# Tuning a nanobody against a DUF7507 domain

The starting design is a 126-residue nanobody, modelled against the DUF7507 domain-containing protein from Microseira wollei. Every structure here is computed, as is every shift in binding, and none has been checked by experiment.

Target, possibly one domain of the protein: GEVISYSIVVDNNGNQTLTGVTVSDPKLGTLTGPSGDSDSDSQLDVNETWTYTGSYTVTQADIDAGGNILNTATADSTQTPSESASTSVPVEQKPDL

Starting nanobody: DVQLVESGGGLVQAGGSLRLSCAASGFTFRKYMMYWGRQAPGKGREWVSGISSKGYALAYASSVKGRFTISRDNAKNTLYLQMNNLKPEDTALYYCVKPDAPEDEYDPDYYGEDYWGQGTQVTVSS

This is the structural model for those sequences.
């Protein structure tokens, strides 16, 4: 299957440091990251940006369904309600004789 | 009426860079996830890269990951594609694409039409 590479960006555009930052993505499972923070600073500072990455391999079920692949990531912190972001990928079908 | 107007294409040598822009109007741009597609001569349409409505989730085809960067400016209603380290295989007509529904109303089993712009030609010489 084709591989789709995803990046999820979490910005602190508010006025207070965020703690307990989590990013989940049920379709991708465990994400790599964050990058953009040192290992000794588990706080997302004001105007700091963290990036998480993951990938999805297009399955035969996705191809047979013929719809779009929708991926939704959810970011949460102690100080904020959760936020979600989505992307869709149309699936190319190539039937073989 | 929805309009998507792509620009920034051109002829470039392999290894070069181009930045595509897509000016959007006729809909509430900031509520829509967007994507870039392309079509090489004699081939079908290929999805290239997508971006969520606020720009926090990005997706790339494996063939362009690490070389292309999608971005958007919701204040200017503009979608961008920064293309680096271009290869002859990237030669195609590049289209800005709008899904039929806003991100928070999108149905992945959707059977309606995405709206495709007119396209901007990118030609990469060896």
């Amino acid at each position: 299957g084709e591989v789709i590479s995803y990046s999820i960006v979490v910005d602190n555009n508010g006025n207070q440091t965020l703690t307990g930052v989590t990013v989940s993505d049920p379709k991708l499972g465990t994400l790599t990251g964050p990058s953009g923070d040192s290992d000794s600073d588990s706080q997302l500072d004001v105007n700091e940006t963290w990036t998480y990455t993951g990938s999805y391999t297009v399955t035969q079920a996705d191809i047979d369904a013929g719809g779009n692949i929708l991926n939704t990531a959810t970011a949460d912190s102690t100080q904020t309600p959760s936020e979600s972001a989505s992307t869709s990928v149309p699936v190319e079908q190539k039937p073989d004789l | 009426d929805v309009q998507l107007v792509e620009s920034g294409g051109g002829l470039v040598q392999a290894g070069g860079s181009l930045r595509l822009s897509c000016a959007a109007s006729g809909f509430t741009f900031r509520k829509y996830m967007m994507y870039w597609g392309r079509q090489a001569p004699g081939k079908g349409r290929e999805w290239v890269s997508g971006i969520s409505s606020k720009g926090y989730a990005l997706a790339y085809a494996s063939s362009v990951k690490g070389r292309f960067t999608i971005s958007r400016d919701n204040a200017k209603n503009t979608l961008y594609l920064q293309m680096n380290n271009l290869k002859p295989e990237d030669t195609a007509l590049y289209y800005c694409v709008k899904p039929d529904a806003p991100e928070d109303e999108y149905d992945p089993d959707y059977y309606g039409e995405d709206y495709w712009g007119q396209g901007t030609q990118v030609t990469v010489s060896s």

Numbering runs sequentially along each chain, without an antibody scheme. The nanobody lies along a target strand, its Tyr56, Leu58, Tyr60 and Ser62 forming backbone hydrogen bonds with target Val9, Ser7, Ser5 and Val3, respectively. Its Met33, Tyr35, Trp47 and CDR3 loop meet a second stretch, around target Ser86 to Pro90. Each round makes one change to the parent, the best design so far.

## Round 1: Y35F

Can phenylalanine replace Tyr35, the CDR1 residue resting against target Pro90? By the model, the variant is less likely to bind, and it has no reliable placement on the target. Only the hydroxyl is removed, so that group may matter, though the contacts do not show how.

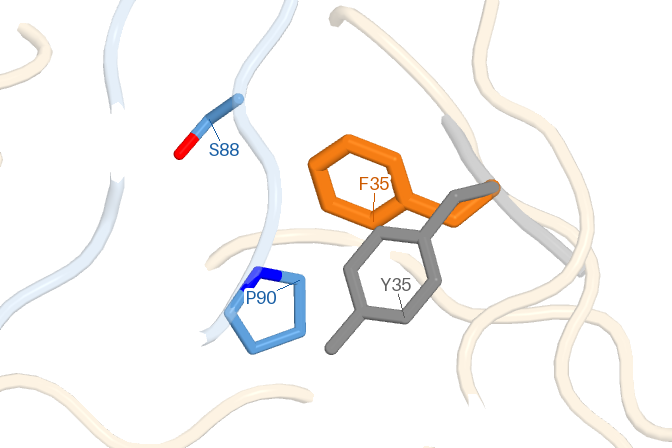
Y35F near target Ser88 and Pro90, with the old side chain gray, the new one orange and target residues blue. Here and below, any dashes link polar atoms that lie close in one sampled model; the text goes by what most predictions agree on, which may be fewer bonds.

## Round 2: S52Q

What happens when Ser52, touching target Ala85 and Ser86 from CDR2, becomes glutamine? Binding becomes far less likely in the model, which cannot settle on a complex. The longer side chain may have no room so close to the target strand.

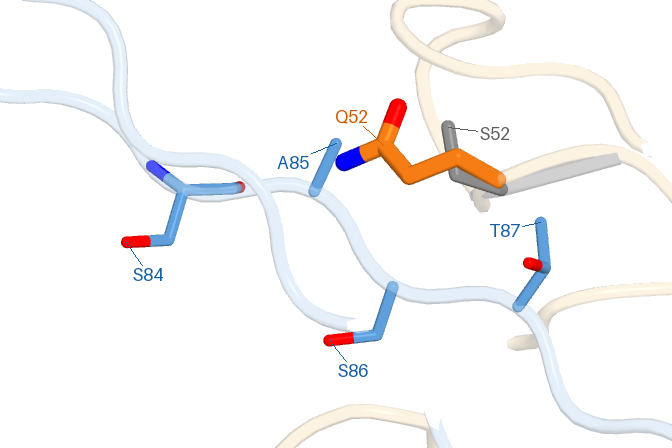
S52Q, overlaid on the parent's pose, beside target Ser84, Ala85, Ser86 and Thr87.

## Round 3: Y35P

How does proline fare in place of Tyr35 and its contact with target Pro90? This variant is predicted to be far less likely to bind, and its position is uncertain. Proline removes the aromatic ring as well as the hydroxyl, and may distort the nanobody's backbone.

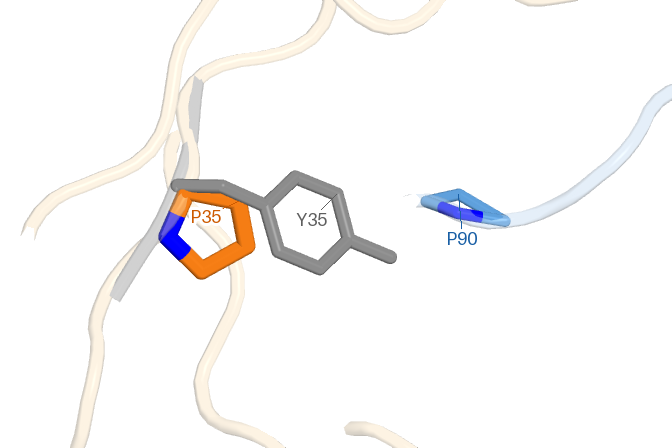
Y35P, superimposed on the parent's pose, with target Pro90.

## Round 4: L58I

Does isoleucine suit CDR2 position 58, where leucine lies against target Ser7 and pairs with its backbone? The model makes it less likely to bind and finds no dependable arrangement. Both residues are hydrophobic and equal in size, so leucine's shape probably matters.

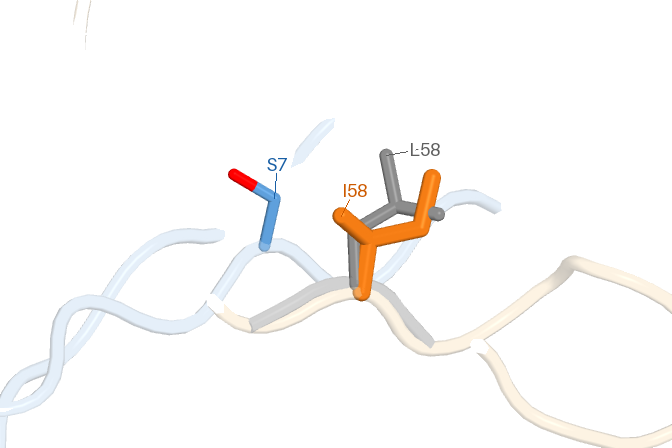
L58I next to target Ser7.

## Round 5: G50A

What does a methyl group do at Gly50, a CDR2 residue that only grazes target Thr87? The design is more likely to bind, by the model, and becomes the parent. Ala50 now sits against Thr87, probably filling a small gap.

Other contacts shift too. The nanobody's Met33 leaves target Leu70, its Ser52 eases off Ser86, and its Tyr106 loses a hydrogen bond to Asn68. Its Glu46 also approaches the like-charged target Glu92.

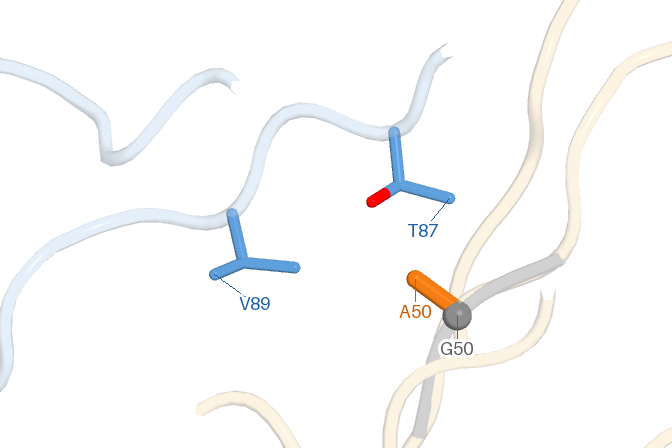
G50A with target Thr87 and Val89.

## Round 6: I51N

Does polarity matter at Ile51, in CDR2, which hardly reaches target Thr87? With asparagine, the design is about as likely to bind in the model, so the parent stays. Asn51 is just as marginal a contact, suggesting that this side chain contributes little to the interface.

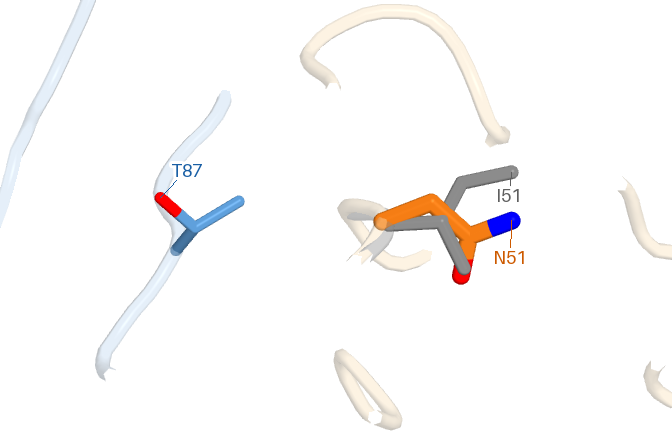
I51N near target Thr87.

## Round 7: S52T

Can threonine stand in for the nanobody's Ser52, which now leans on target Ala85? The prediction is that it is far less likely to bind. No trustworthy complex emerges, even though the hydroxyl is kept. As with glutamine, extra bulk is the likely cause.

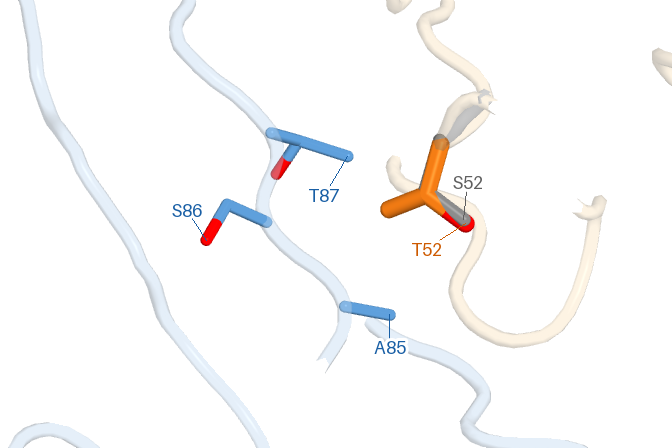
S52T, placed on the parent's pose, beside target Ala85, Ser86 and Thr87.

## Round 8: L58N

What if Leu58, with its side-chain and backbone contacts to target Ser7, becomes asparagine? The modelled result is less likely to bind. The backbone bond survives, but the packing against Ser7 goes. The nanobody's Ala57 also leaves target Ala85, while its Tyr111 reaches Gly67. Taken with isoleucine, this suggests that leucine's particular fit counts alongside the backbone pairing.

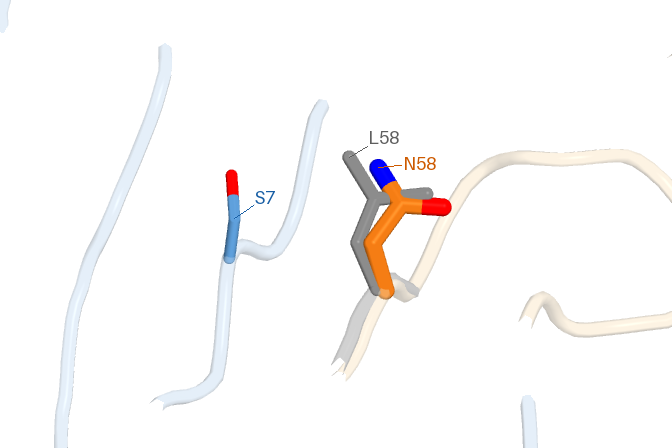
L58N alongside target Ser7.

## Round 9: A59Y

How does tyrosine do at Ala59, the CDR2 residue nestled against target Tyr6? By the model, the variant is far less likely to bind, with no convincing way to dock. A large ring here probably crowds the target and disrupts the strand pairing on either side.

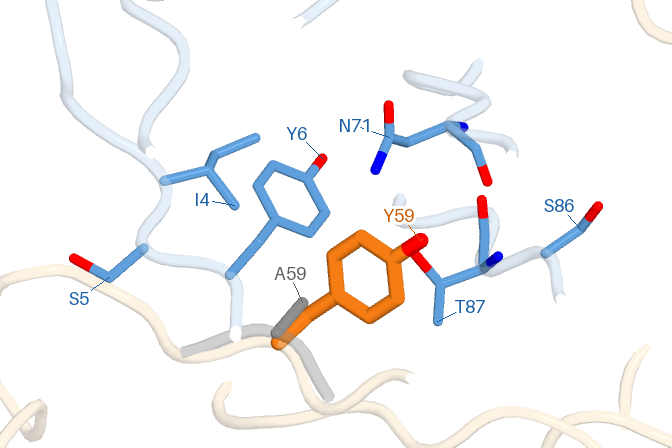
A59Y, overlaid on the parent's pose, among target Ile4, Ser5, Tyr6, Asn71, Ser86 and Thr87.

## Round 10: A57M

And methionine at Ala57, whose small CDR2 side chain touches target Ala85? The model rates this design more likely to bind, making it the new parent. Met57 keeps Ala85 and adds target Tyr6, Ile8, Asn71, Thr72, Ala73, Ser86 and Thr87. Its flexible, nonpolar side chain appears to fill a pocket between strands that alanine leaves largely empty.

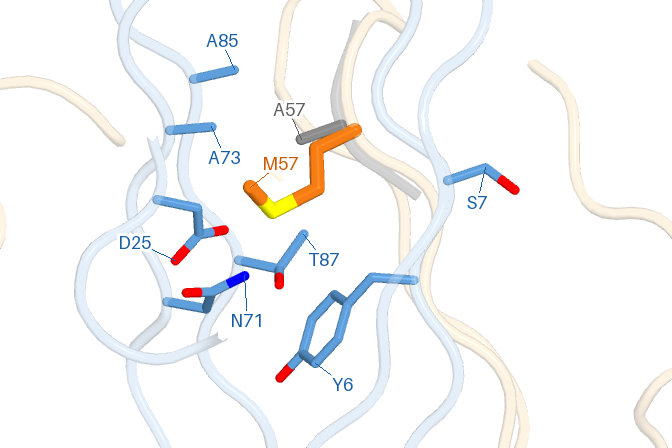
A57M among target Tyr6, Ser7, Asp25, Asn71, Ala73, Ala85 and Thr87.

## Round 11: I51V

Does shortening the nanobody's Ile51 to valine matter, given its faint contact with target Thr87? The predicted chance of binding hardly moves, and the parent is kept. Valine also just brushes Thr87, consistent with a position peripheral to the interface.

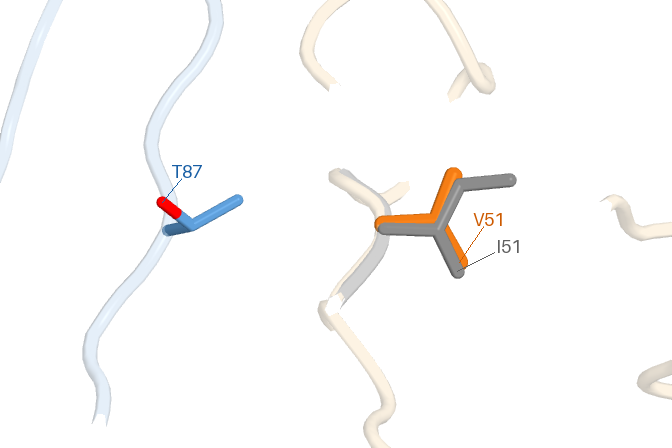
I51V close to target Thr87.

## Round 12: S52V

What about valine at Ser52, which in this parent only skims target Ala85, Ser86 and Thr87? It is far less likely to bind, the model says. Val52 presses against Ala85 and Ser86, while the nanobody's Tyr56 gains contact with Ala85 and its Tyr111 hydrogen-bonds to Asn68.

However, Ala50 loses target Thr87, and Met57 loses Asn71 and Thr72. The larger residue seems to prop its neighbors away from the target, fitting the crowding inferred for glutamine and threonine.

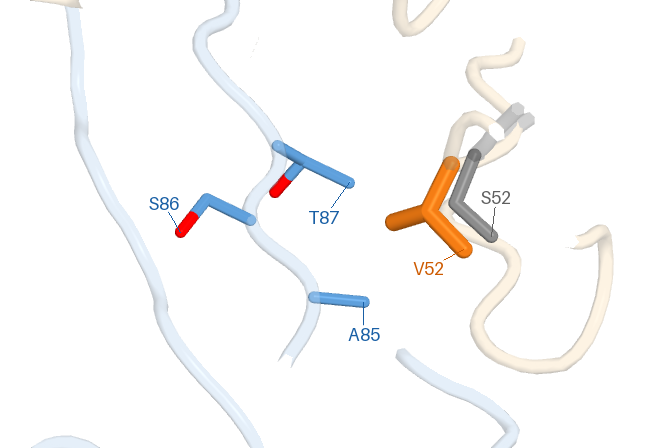
S52V beside target Ala85, Ser86 and Thr87.

## Round 13: K54N

CDR2's Lys54 starts out in a salt bridge with target Glu83 but now scarcely touches it, so what does asparagine do there? The design is about equally likely to bind by the model, and the parent stands. Asn54 hydrogen-bonds to the backbone of target Ser84 and the nanobody's Ser52 settles against Ala85, but Met57 loses Ile8. These shifts may cancel out.

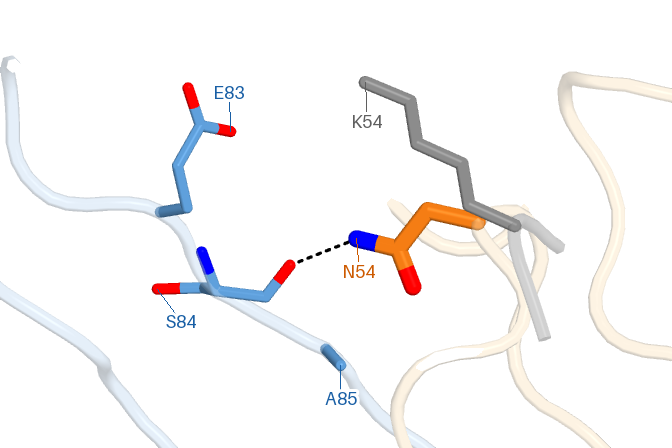
K54N with target Glu83, Ser84 and Ala85.

## Round 14: Y56R

How does arginine compare with CDR2's Tyr56, which pairs with the backbone of target Val9 and now hydrogen-bonds to Asp11? In the model it is more likely to bind, and the change is carried forward. Arg56 keeps the Val9 pairing but loses the Asp11 bond. Its positive charge may suit the nearby target Asp11 and Glu83, though no salt bridge appears and the contacts alone do not explain the gain.

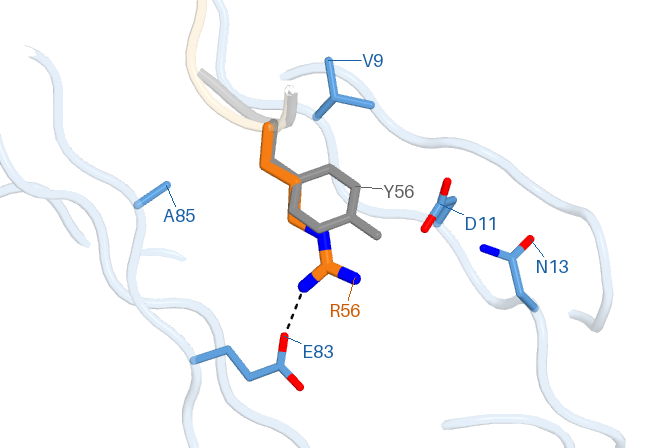
Y56R near target Val9, Asp11, Asn13, Glu83 and Ala85.

## Round 15: Y111L

What comes of putting leucine at Tyr111, a CDR3 residue with no lasting hold on the target? Binding is predicted to be about as likely as before, so the parent remains. Leucine makes no consistent contact either, which probably explains the indifference.

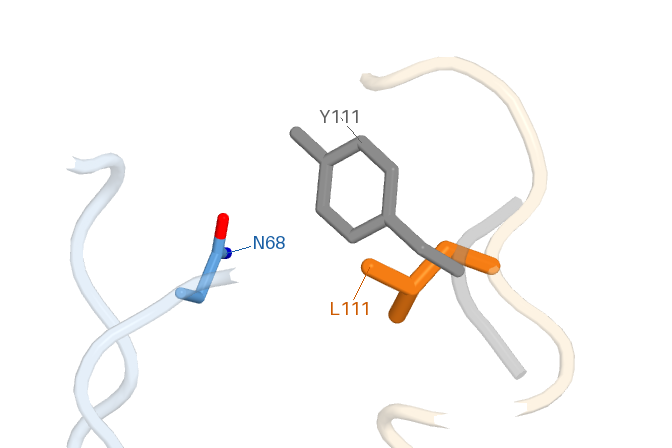
Y111L with target Asn68.

## Round 16: Y106P

Can proline replace CDR3's Tyr106, which lies against target Leu70 and Ser88 and hydrogen-bonds to the latter? The model finds the variant roughly as likely to bind, and the parent is retained. Pro106 has no stable contact with the target, so the tyrosine's interactions seem dispensable here.

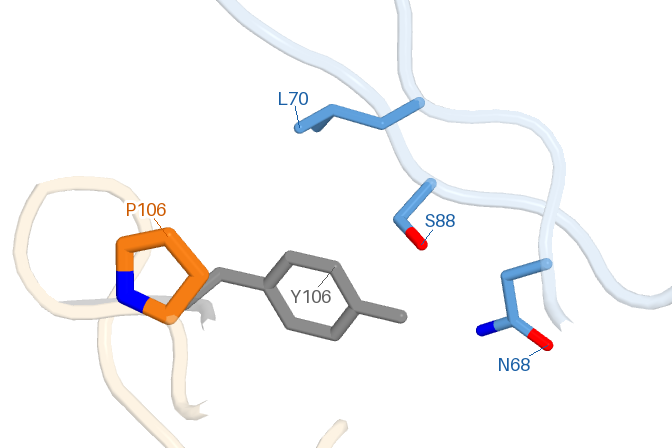
Y106P near target Asn68, Leu70 and Ser88.

## The resulting design

The best design overall is G50A + Y56R + A57M, from round 14. By the model it is far more likely to bind than the start, and its interface is predicted with confidence.

Its sequence: DVQLVESGGGLVQAGGSLRLSCAASGFTFRKYMMYWGRQAPGKGREWVSAISSKGRMLAYASSVKGRFTISRDNAKNTLYLQMNNLKPEDTALYYCVKPDAPEDEYDPDYYGEDYWGQGTQVTVSS

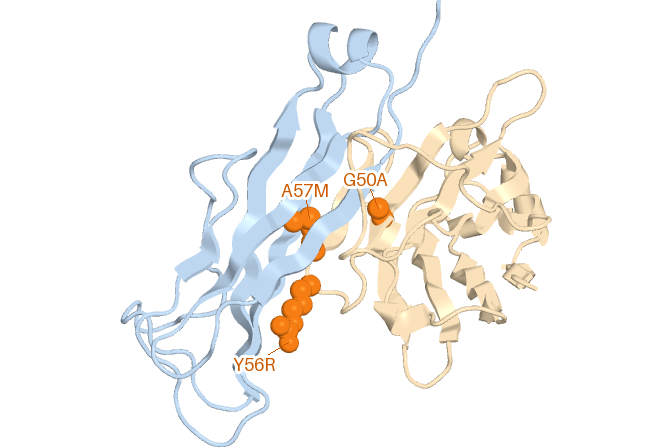
The whole final complex, with the target pale blue, the nanobody pale orange and side chains that differ from the start as orange spheres.

## What this target wants

The predictions favor a binder that extends the target's sheet, with positions 56, 58 and 60 pairing with the backbone of target Val9, Ser7 and Ser5. Along that edge they prefer arginine to tyrosine at 56, leucine at 58, and a long, nonpolar methionine at 57, reaching between target Tyr6, Ala73 and Thr87.

Small residues suit the close approaches: alanine at 50 against target Thr87, serine at 52 near Ala85, and alanine at 59 against Tyr6. Tyrosine is preferred at 35, against target Pro90. The nanobody's Met33, Trp47, Lys65 and Glu103 also contact the target but are untested, while positions 51, 54, 106 and 111 tolerate the changes tried without a predicted gain.

The model argues against extra bulk at 52, a large ring at 59, isoleucine or asparagine at 58, and phenylalanine or proline at 35.